Antibody Fv variants against a MafI family immunity protein

The target was a MafI family immunity protein from a viral metagenome: MKVTNTDLLKNRYKYSIDILEQNIVENHLDEKILLATQKLTPEFCVKYILDLDIEGGGEESYIFDVCYILGFQKHITEKELMDLIST

The starting Fv, with its heavy (H:) and light (L:) chains each numbered sequentially, was: VH: EVQLVQSGAEVKKPGSSVKVSCKASGYSIRDDIISWVRQAPGQGLEWMGEIDVFFGDTYYAQKFQGRVTITADESTSTAYMELSSLRSEDTAVYYCARMDLFERTAFDYWGQGTLVTVSS VL: NFMLTQPHSVSESPGKTVTISCTRSSGNIRYYHVQWYQQRPGSAPTTVIYRDSNRPSGVPDRFSGSIDSSSNSASLTISGLKTEDEADYYCQSYDSSTNARVFGGGTKLTVL

The two are predicted to dock like this:
Amino acid sequence: MKVTNTDLLKNRYKYSIDILEQNIVENHLDEKILLATQKLTPEFCVKYILDLDIEGGGEESYIFDVCYILGFQKHITEKELMDLIST
Amino acid sequence: EVQLVQSGAEVKKPGSSVKVSCKASGYSIRDDIISWVRQAPGQGLEWMGEIDVFFGDTYYAQKFQGRVTITADESTSTAYMELSSLRSEDTAVYYCARMDLFERTAFDYWGQGTLVTVSS
Amino acid sequence: NFMLTQPHSVSESPGKTVTISCTRSSGNIRYYHVQWYQQRPGSAPTTVIYRDSNRPSGVPDRFSGSIDSSSNSASLTISGLKTEDEADYYCQSYDSSTNARVFGGGTKLTVL
Repeated sequence: MKVTNTDLLKNRYKYSIDILEQNIVENHLDEKILLATQKLTPEFCVKYILDLDIEGGGEESYIFDVCYILGFQKHITEKELMDLIST
Repeated sequence: EVQLVQSGAEVKKPGSSVKVSCKASGYSIRDDIISWVRQAPGQGLEWMGEIDVFFGDTYYAQKFQGRVTITADESTSTAYMELSSLRSEDTAVYYCARMDLFERTAFDYWGQGTLVTVSS
Repeated sequence: NFMLTQPHSVSESPGKTVTISCTRSSGNIRYYHVQWYQQRPGSAPTTVIYRDSNRPSGVPDRFSGSIDSSSNSASLTISGLKTEDEADYYCQSYDSSTNARVFGGGTKLTVL
């Protein structure tokens, strides 16, 4: 199923994590739009959204941190994200 | 140029309601979070609540739950805050402030403030 | 449900450095980003620091922000103090569990 950024903006909480994974690279799904419109998992956020290269990263890498993710994804806890990062 | 322009000062009686407007100029509020923050004379800033304009979601501080209603009209680029059952303690300057929905960094634009005076 | 605690007032001489603290009562301050607002008398607040340490365009680099995770606090540091820096300063943070924004009680900075 093809999903675009326009589709995400029009369809809040519509797409399964599997569909989002199939589309994020191929259709260049925007991380900010994903966070604002869809219900994500801690695993998806760590794999595709969270930028762990904070010390060497530019302004973009600083933006996608734990605080930013938690601000959008109300069902995800700090502990869930930190537990995945520490592995 | 981004500006938030609020409606003028109001004098209200206890038990009445007030509705303050916040009009954006130079852009659409579609991608905004519009917050309302008040400041009683000589006091600090107090967050009342906000609206995510794109989705229509509202969030209210527990203190104001049941008395405050925040709305937005995208077609006029205007947000509104209505506070009901007014008391003298509600005398304050009421500010609107915006944050970009997607950046979620800070209130980067503030309205000029609206003085609401509640007195008999 | 958390509080941000600031000193009620601080003062320092022109040209010197002042630091205003902001302590978060619960939750890890590192994960809930602190903003700092300046409010001059009779004016609306303006942002001087966002996301702990970033300055908006037009804010002088003598304003800096930092986080101390061990004390669960944020700091606003103003070096080279000027008389126009005399204002009230508020820290602000976010609570994702209640979707509430919380301001500190404010700090009056006097430049003598």

All structures and binding outcomes described here were predicted by computer, and none was measured.

The first variant, H:F55Y, added a hydroxyl to a CDR-H2 phenylalanine that lay against target R12, A36 and T37. It came out behind the starting design in the prediction and was dropped. The variant could not be placed on the target with confidence, but the hydroxyl may have been costly to bury without a hydrogen-bond partner.

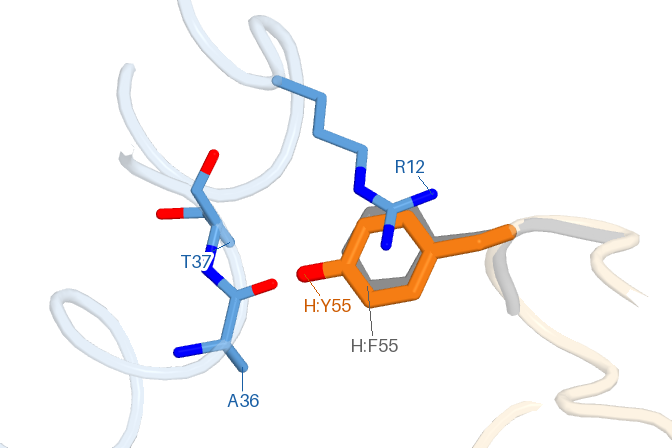
H:F55Y is overlaid on the earlier design's pose, with the old side chain gray, the new one orange and target R12, A36 and T37 blue. Here and below, any dashes link polar atoms that lie close in one sampled model; some don't hold up in repeat predictions, and the text doesn't count them.

In the same loop, H:D57T replaced an aspartate that formed a salt bridge with target R12. Predicted affinity fell sharply, and the starting design remained the running best. No reliable pose emerged. Threonine is uncharged, so the loss of the ion pair was the likely cause.

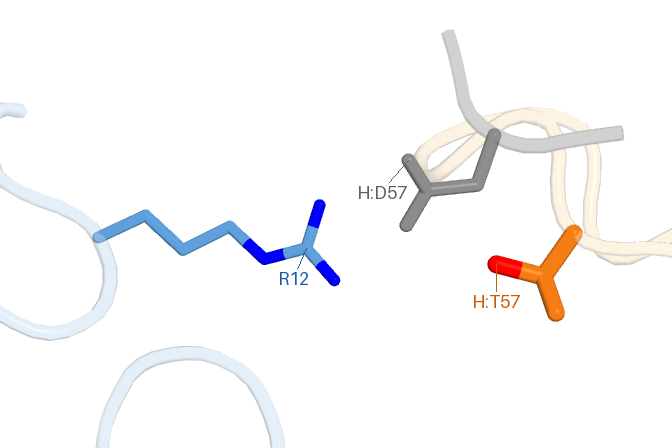
H:D57T is shown with target R12.

L:D52H changed a CDR-L2 aspartate that had no consistent contact with the target. The change was predicted to be tolerated, with no real gain, and was not kept. Histidine found no steady partner either, which probably explained the indifference.

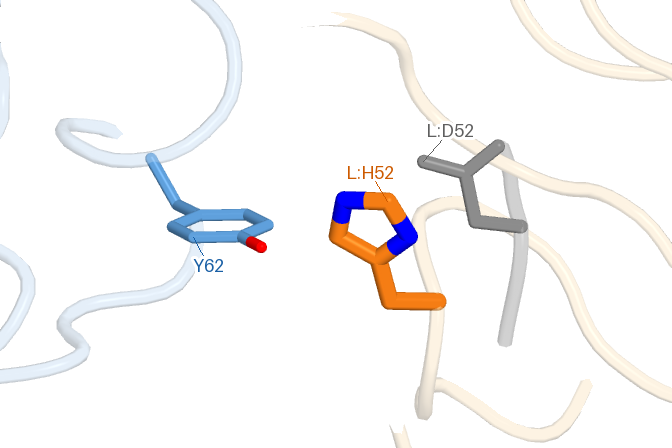
L:D52H is shown with target Y62.

In CDR-L3, L:N99H exchanged an asparagine that rested against target K74. The predicted effect was positive, and the variant became the running best. Histidine leaned on the same lysine, so the contacts did not explain the gain.

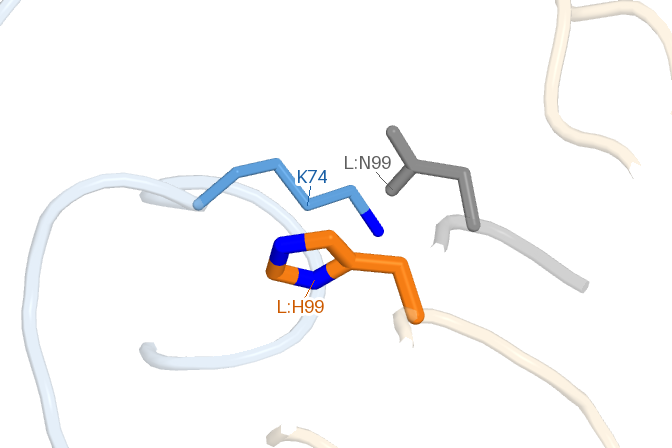
L:N99H is shown with target K74.

L:Y94G/L:S96V also altered CDR-L3, where the tyrosine touched target G71 and hydrogen-bonded to target K74, and the serine lay against target L70. This variant was expected to be a much weaker binder than the running best and was discarded. Its pose was uncertain. Glycine plausibly left a cavity and loosened the loop, although the branched valine could also have contributed.

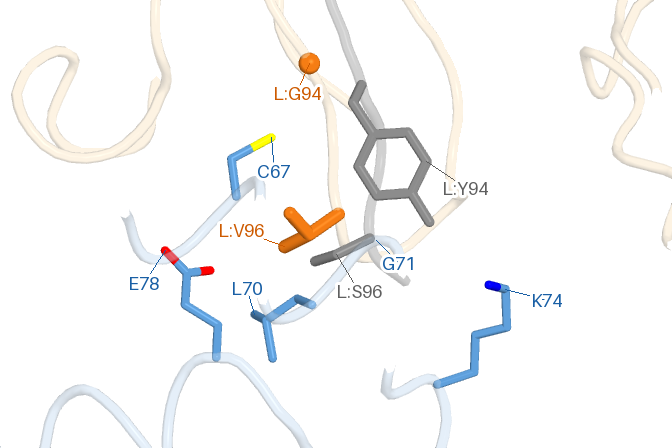
L:Y94G/L:S96V is shown with target C67, L70, G71, K74 and E78.

H:F55W/H:F102W enlarged two aromatic residues. H:F55 contacted target R12, A36 and T37, while H:F102 in CDR-H3 sat against target K32 and A36 and made a backbone hydrogen bond to target Y68. Predicted affinity rose, and both changes were carried forward. H:W55 still met target R12 and T37, and H:W102 kept its predecessor's contacts, although L:R51 lost a hydrogen bond to the backbone of target Y62. The broader rings may have buried more surface, but this variant could not separate their contributions.

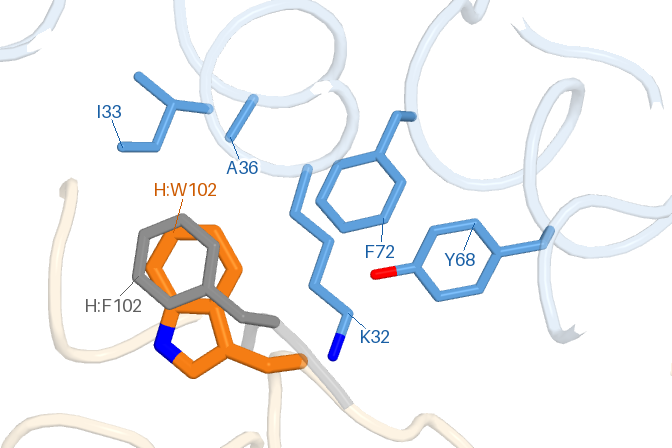
H:F102W is shown with target K32, I33, A36, Y68 and F72.

H:E103G/L:N28D replaced a CDR-H3 glutamate salt-bridged to target K32 and a CDR-L1 asparagine that grazed target E78. The pair came out far behind in the prediction and was set aside. H:G103 only brushed target Y68, and L:D28 stayed at the edge of target E78. H:W55 gained a hydrogen bond to the backbone of target A36, but L:R51 lost a salt bridge with target D65. Either stripping a long side chain from CDR-H3 or bringing two acids together could have been responsible.

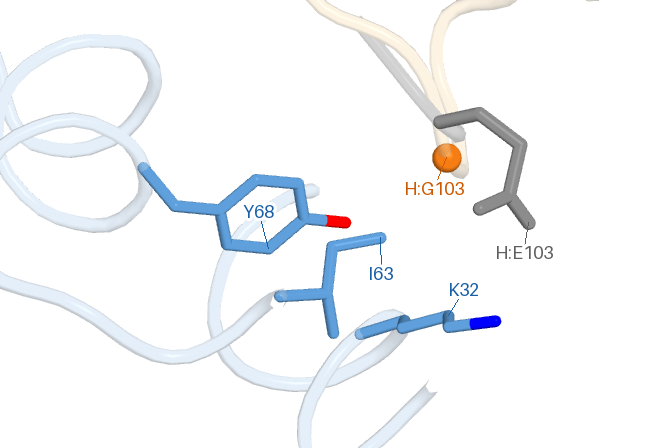
H:E103G is shown with target K32, I63 and Y68.

L:R30G/L:H99N removed a CDR-L1 arginine with no regular target partner and returned the histidine against target K74 to asparagine. Predicted affinity hardly moved, so the running best kept L:R30 and L:H99. The glycine made no lasting contact, and the asparagine still touched the lysine. Given the earlier result for L:N99H, the changes may have offset each other, or histidine may have mattered less in this background.

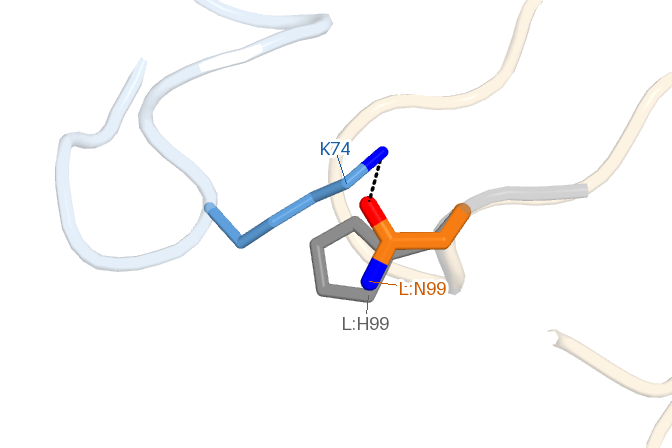
L:H99N is shown with target K74.

H:W55Q/L:Y94L substituted the tryptophan lying on target R12 and T37 and the tyrosine engaging target G71 and K74. The combination was predicted to be severely damaging and was not adopted. The binder shifted, with H:Q55 and H:Y59 hydrogen-bonding to target K74, L:L94 meeting target C67 and H:W102 meeting target F72. The salt bridge of H:D57 moved from target R12 to K74. This suggested that one or both rings had helped to hold the original orientation.

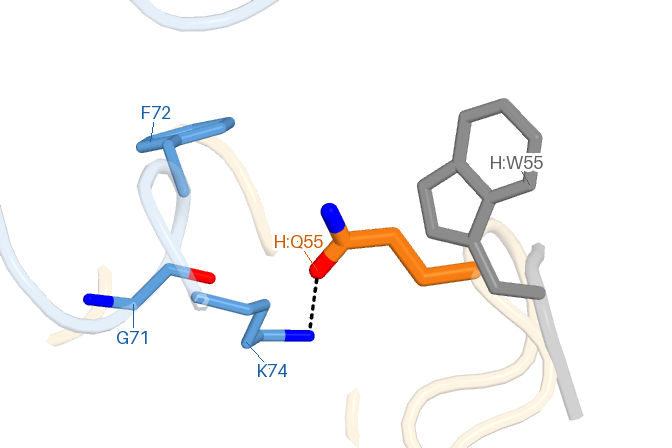
H:W55Q is shown with target G71, F72 and K74, with the old binder overlaid on the new pose.

H:E103R reversed the charge of the CDR-H3 residue paired with target K32. This variant came out ahead in the prediction and became the running best. The arginine lay along target E59, E60 and Y62, forming a salt bridge with E60 and a hydrogen bond to the backbone of E59. L:Y50 and L:R51 gained hydrogen bonds to the target backbone at E59 and G57, respectively, while L:R51 gave up its salt bridge with target D65. A long, positive hydrogen-bond donor apparently gained more from this acidic loop than glutamate had from the lysine.

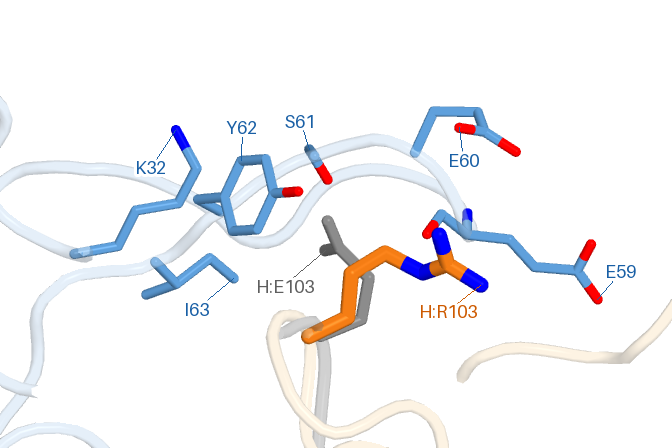
H:E103R is shown with target K32, E59, E60, S61, Y62 and I63.

L:H99W enlarged the CDR-L3 ring resting on target K74. The predicted effect was neutral, and histidine stayed. Tryptophan kept the contact and added a hydrogen bond to the lysine's backbone, which perhaps did little more than replace a bond to water.

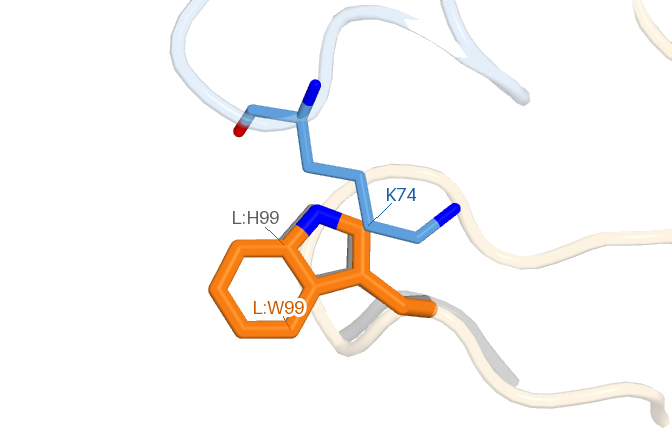
L:H99W is shown with target K74.

L:Y94F removed the hydroxyl from a tyrosine that now touched target C67 and G71 and hydrogen-bonded to target K74. Predicted affinity fell, so tyrosine was retained. Phenylalanine kept only the contact with target G71. L:H99 and H:R104 also parted from target K74, and L:R51 lost its bond to target G57. The hydroxyl therefore seemed both to hold the lysine and to help seat the surrounding loops.

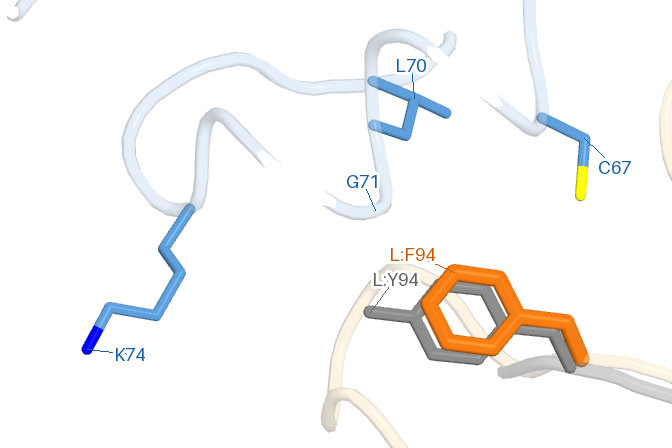
L:Y94F is shown with target C67, L70, G71 and K74.

L:Y32E/L:N54S changed a CDR-L1 tyrosine that covered target C67, L70 and E78, hydrogen-bonding to the last, and a CDR-L2 asparagine that skimmed target G57. The predicted effect was strongly negative, and neither change was kept. L:E32 put a negative charge near target E78, while L:S54 remained marginal. L:Y94 lost touch with target C67, though H:W55 and H:R104 made new contacts. Lost aromatic packing and charge repulsion were the likeliest causes, but the two changes were not tested separately.

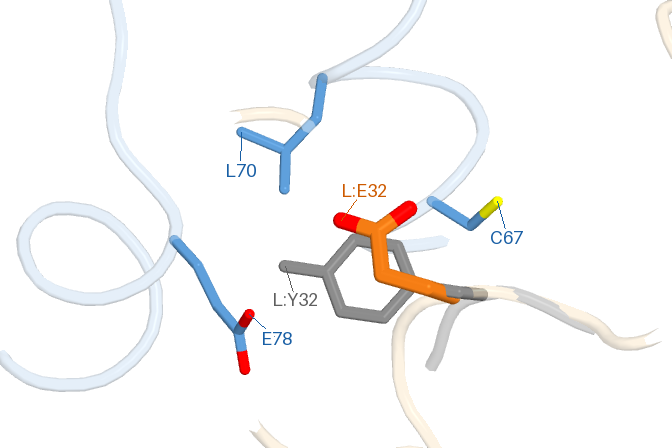
L:Y32E is shown with target C67, L70 and E78.

In CDR-H3, H:L101F replaced a leucine that only just reached target F72. The change was predicted to be advantageous and joined the running best. Phenylalanine settled against target A36 and F72, H:W102 gained contact with target L9 and I33, and H:W55 hydrogen-bonded to the backbone of target A36. The ring probably filled spare room against the target's helices and helped its neighbours fit more closely.

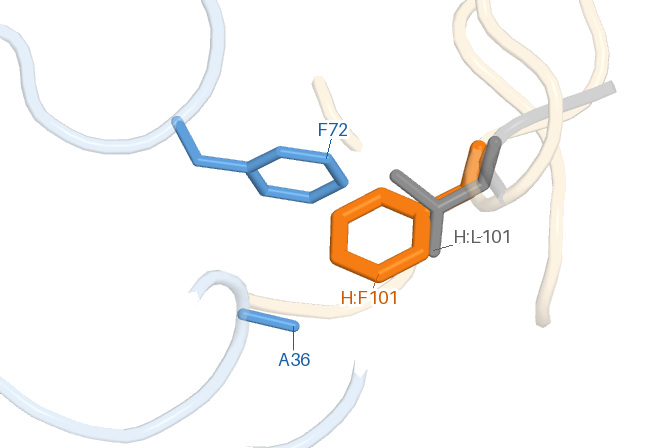
H:L101F is shown with target A36 and F72.

H:W55F restored phenylalanine where tryptophan lay on target R12 and T37 and bonded to the backbone of target A36. The variant was expected to be a weaker binder, so tryptophan remained. Phenylalanine touched target R12 and A36 without the hydrogen bond, while H:W102 lost contact with target L9 and L:Y32 with target C67. This single change isolated a benefit of H:W55, probably due to the indole's breadth and NH donor. The separate value of H:F102W remained unknown.

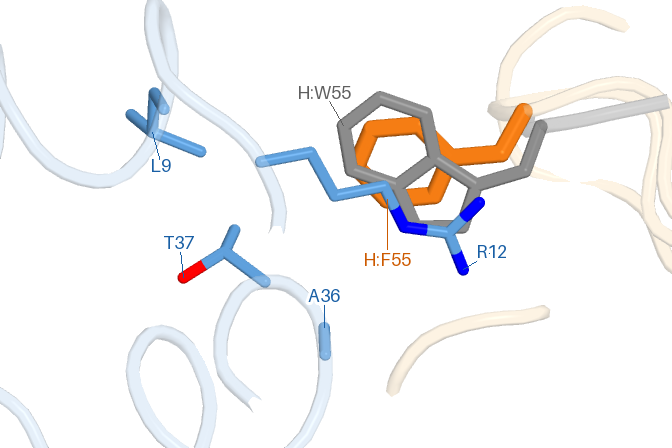
H:W55F is shown with target L9, R12, A36 and T37.

The best design overall carried H:F55W/H:L101F/H:F102W/H:E103R/L:N99H. It came out far ahead of the start in the prediction, with a confidently modelled interface. Its sequence was: VH: EVQLVQSGAEVKKPGSSVKVSCKASGYSIRDDIISWVRQAPGQGLEWMGEIDVFWGDTYYAQKFQGRVTITADESTSTAYMELSSLRSEDTAVYYCARMDFWRRTAFDYWGQGTLVTVSS VL: NFMLTQPHSVSESPGKTVTISCTRSSGNIRYYHVQWYQQRPGSAPTTVIYRDSNRPSGVPDRFSGSIDSSSNSASLTISGLKTEDEADYYCQSYDSSTHARVFGGGTKLTVL

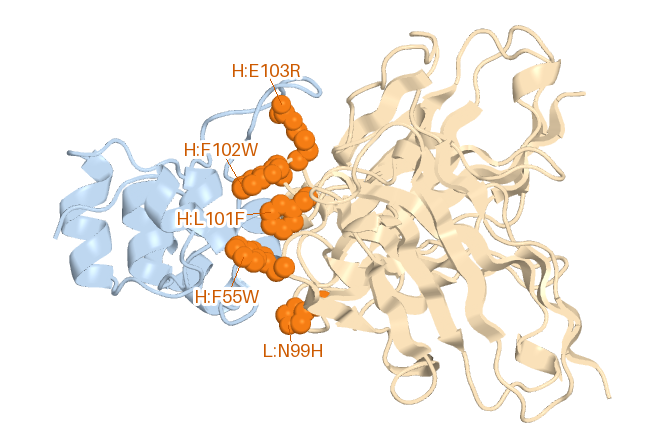
The whole final complex is shown with the target pale blue, the binder pale orange and the side chains that differ from the start as orange spheres.

On the heavy chain, the predictions favored large aromatic residues around target A36: tryptophan at H:55, phenylalanine at H:101 and, less certainly, tryptophan at H:102. They also favored matched charges, with aspartate at H:57 facing target R12 and arginine at H:103 along the acidic loop. In the final model that arginine bonded to the backbone of target E59, E60 and S61, so its reach and hydrogen bonding may have mattered as much as its charge.

On the light chain, they favored tyrosines that both packed and hydrogen-bonded, at L:94 against target G71 and K74 and probably at L:32 against target L70 and E78. Histidine or tryptophan served about equally at L:99, and L:52 tolerated histidine. The changes to avoid were threonine at H:57, tyrosine or phenylalanine at H:55, and loss of the L:94 hydroxyl. Paired changes also argued, less directly, against glycine at H:103, nonaromatic residues at H:55 or L:94, and acidic side chains near target E78.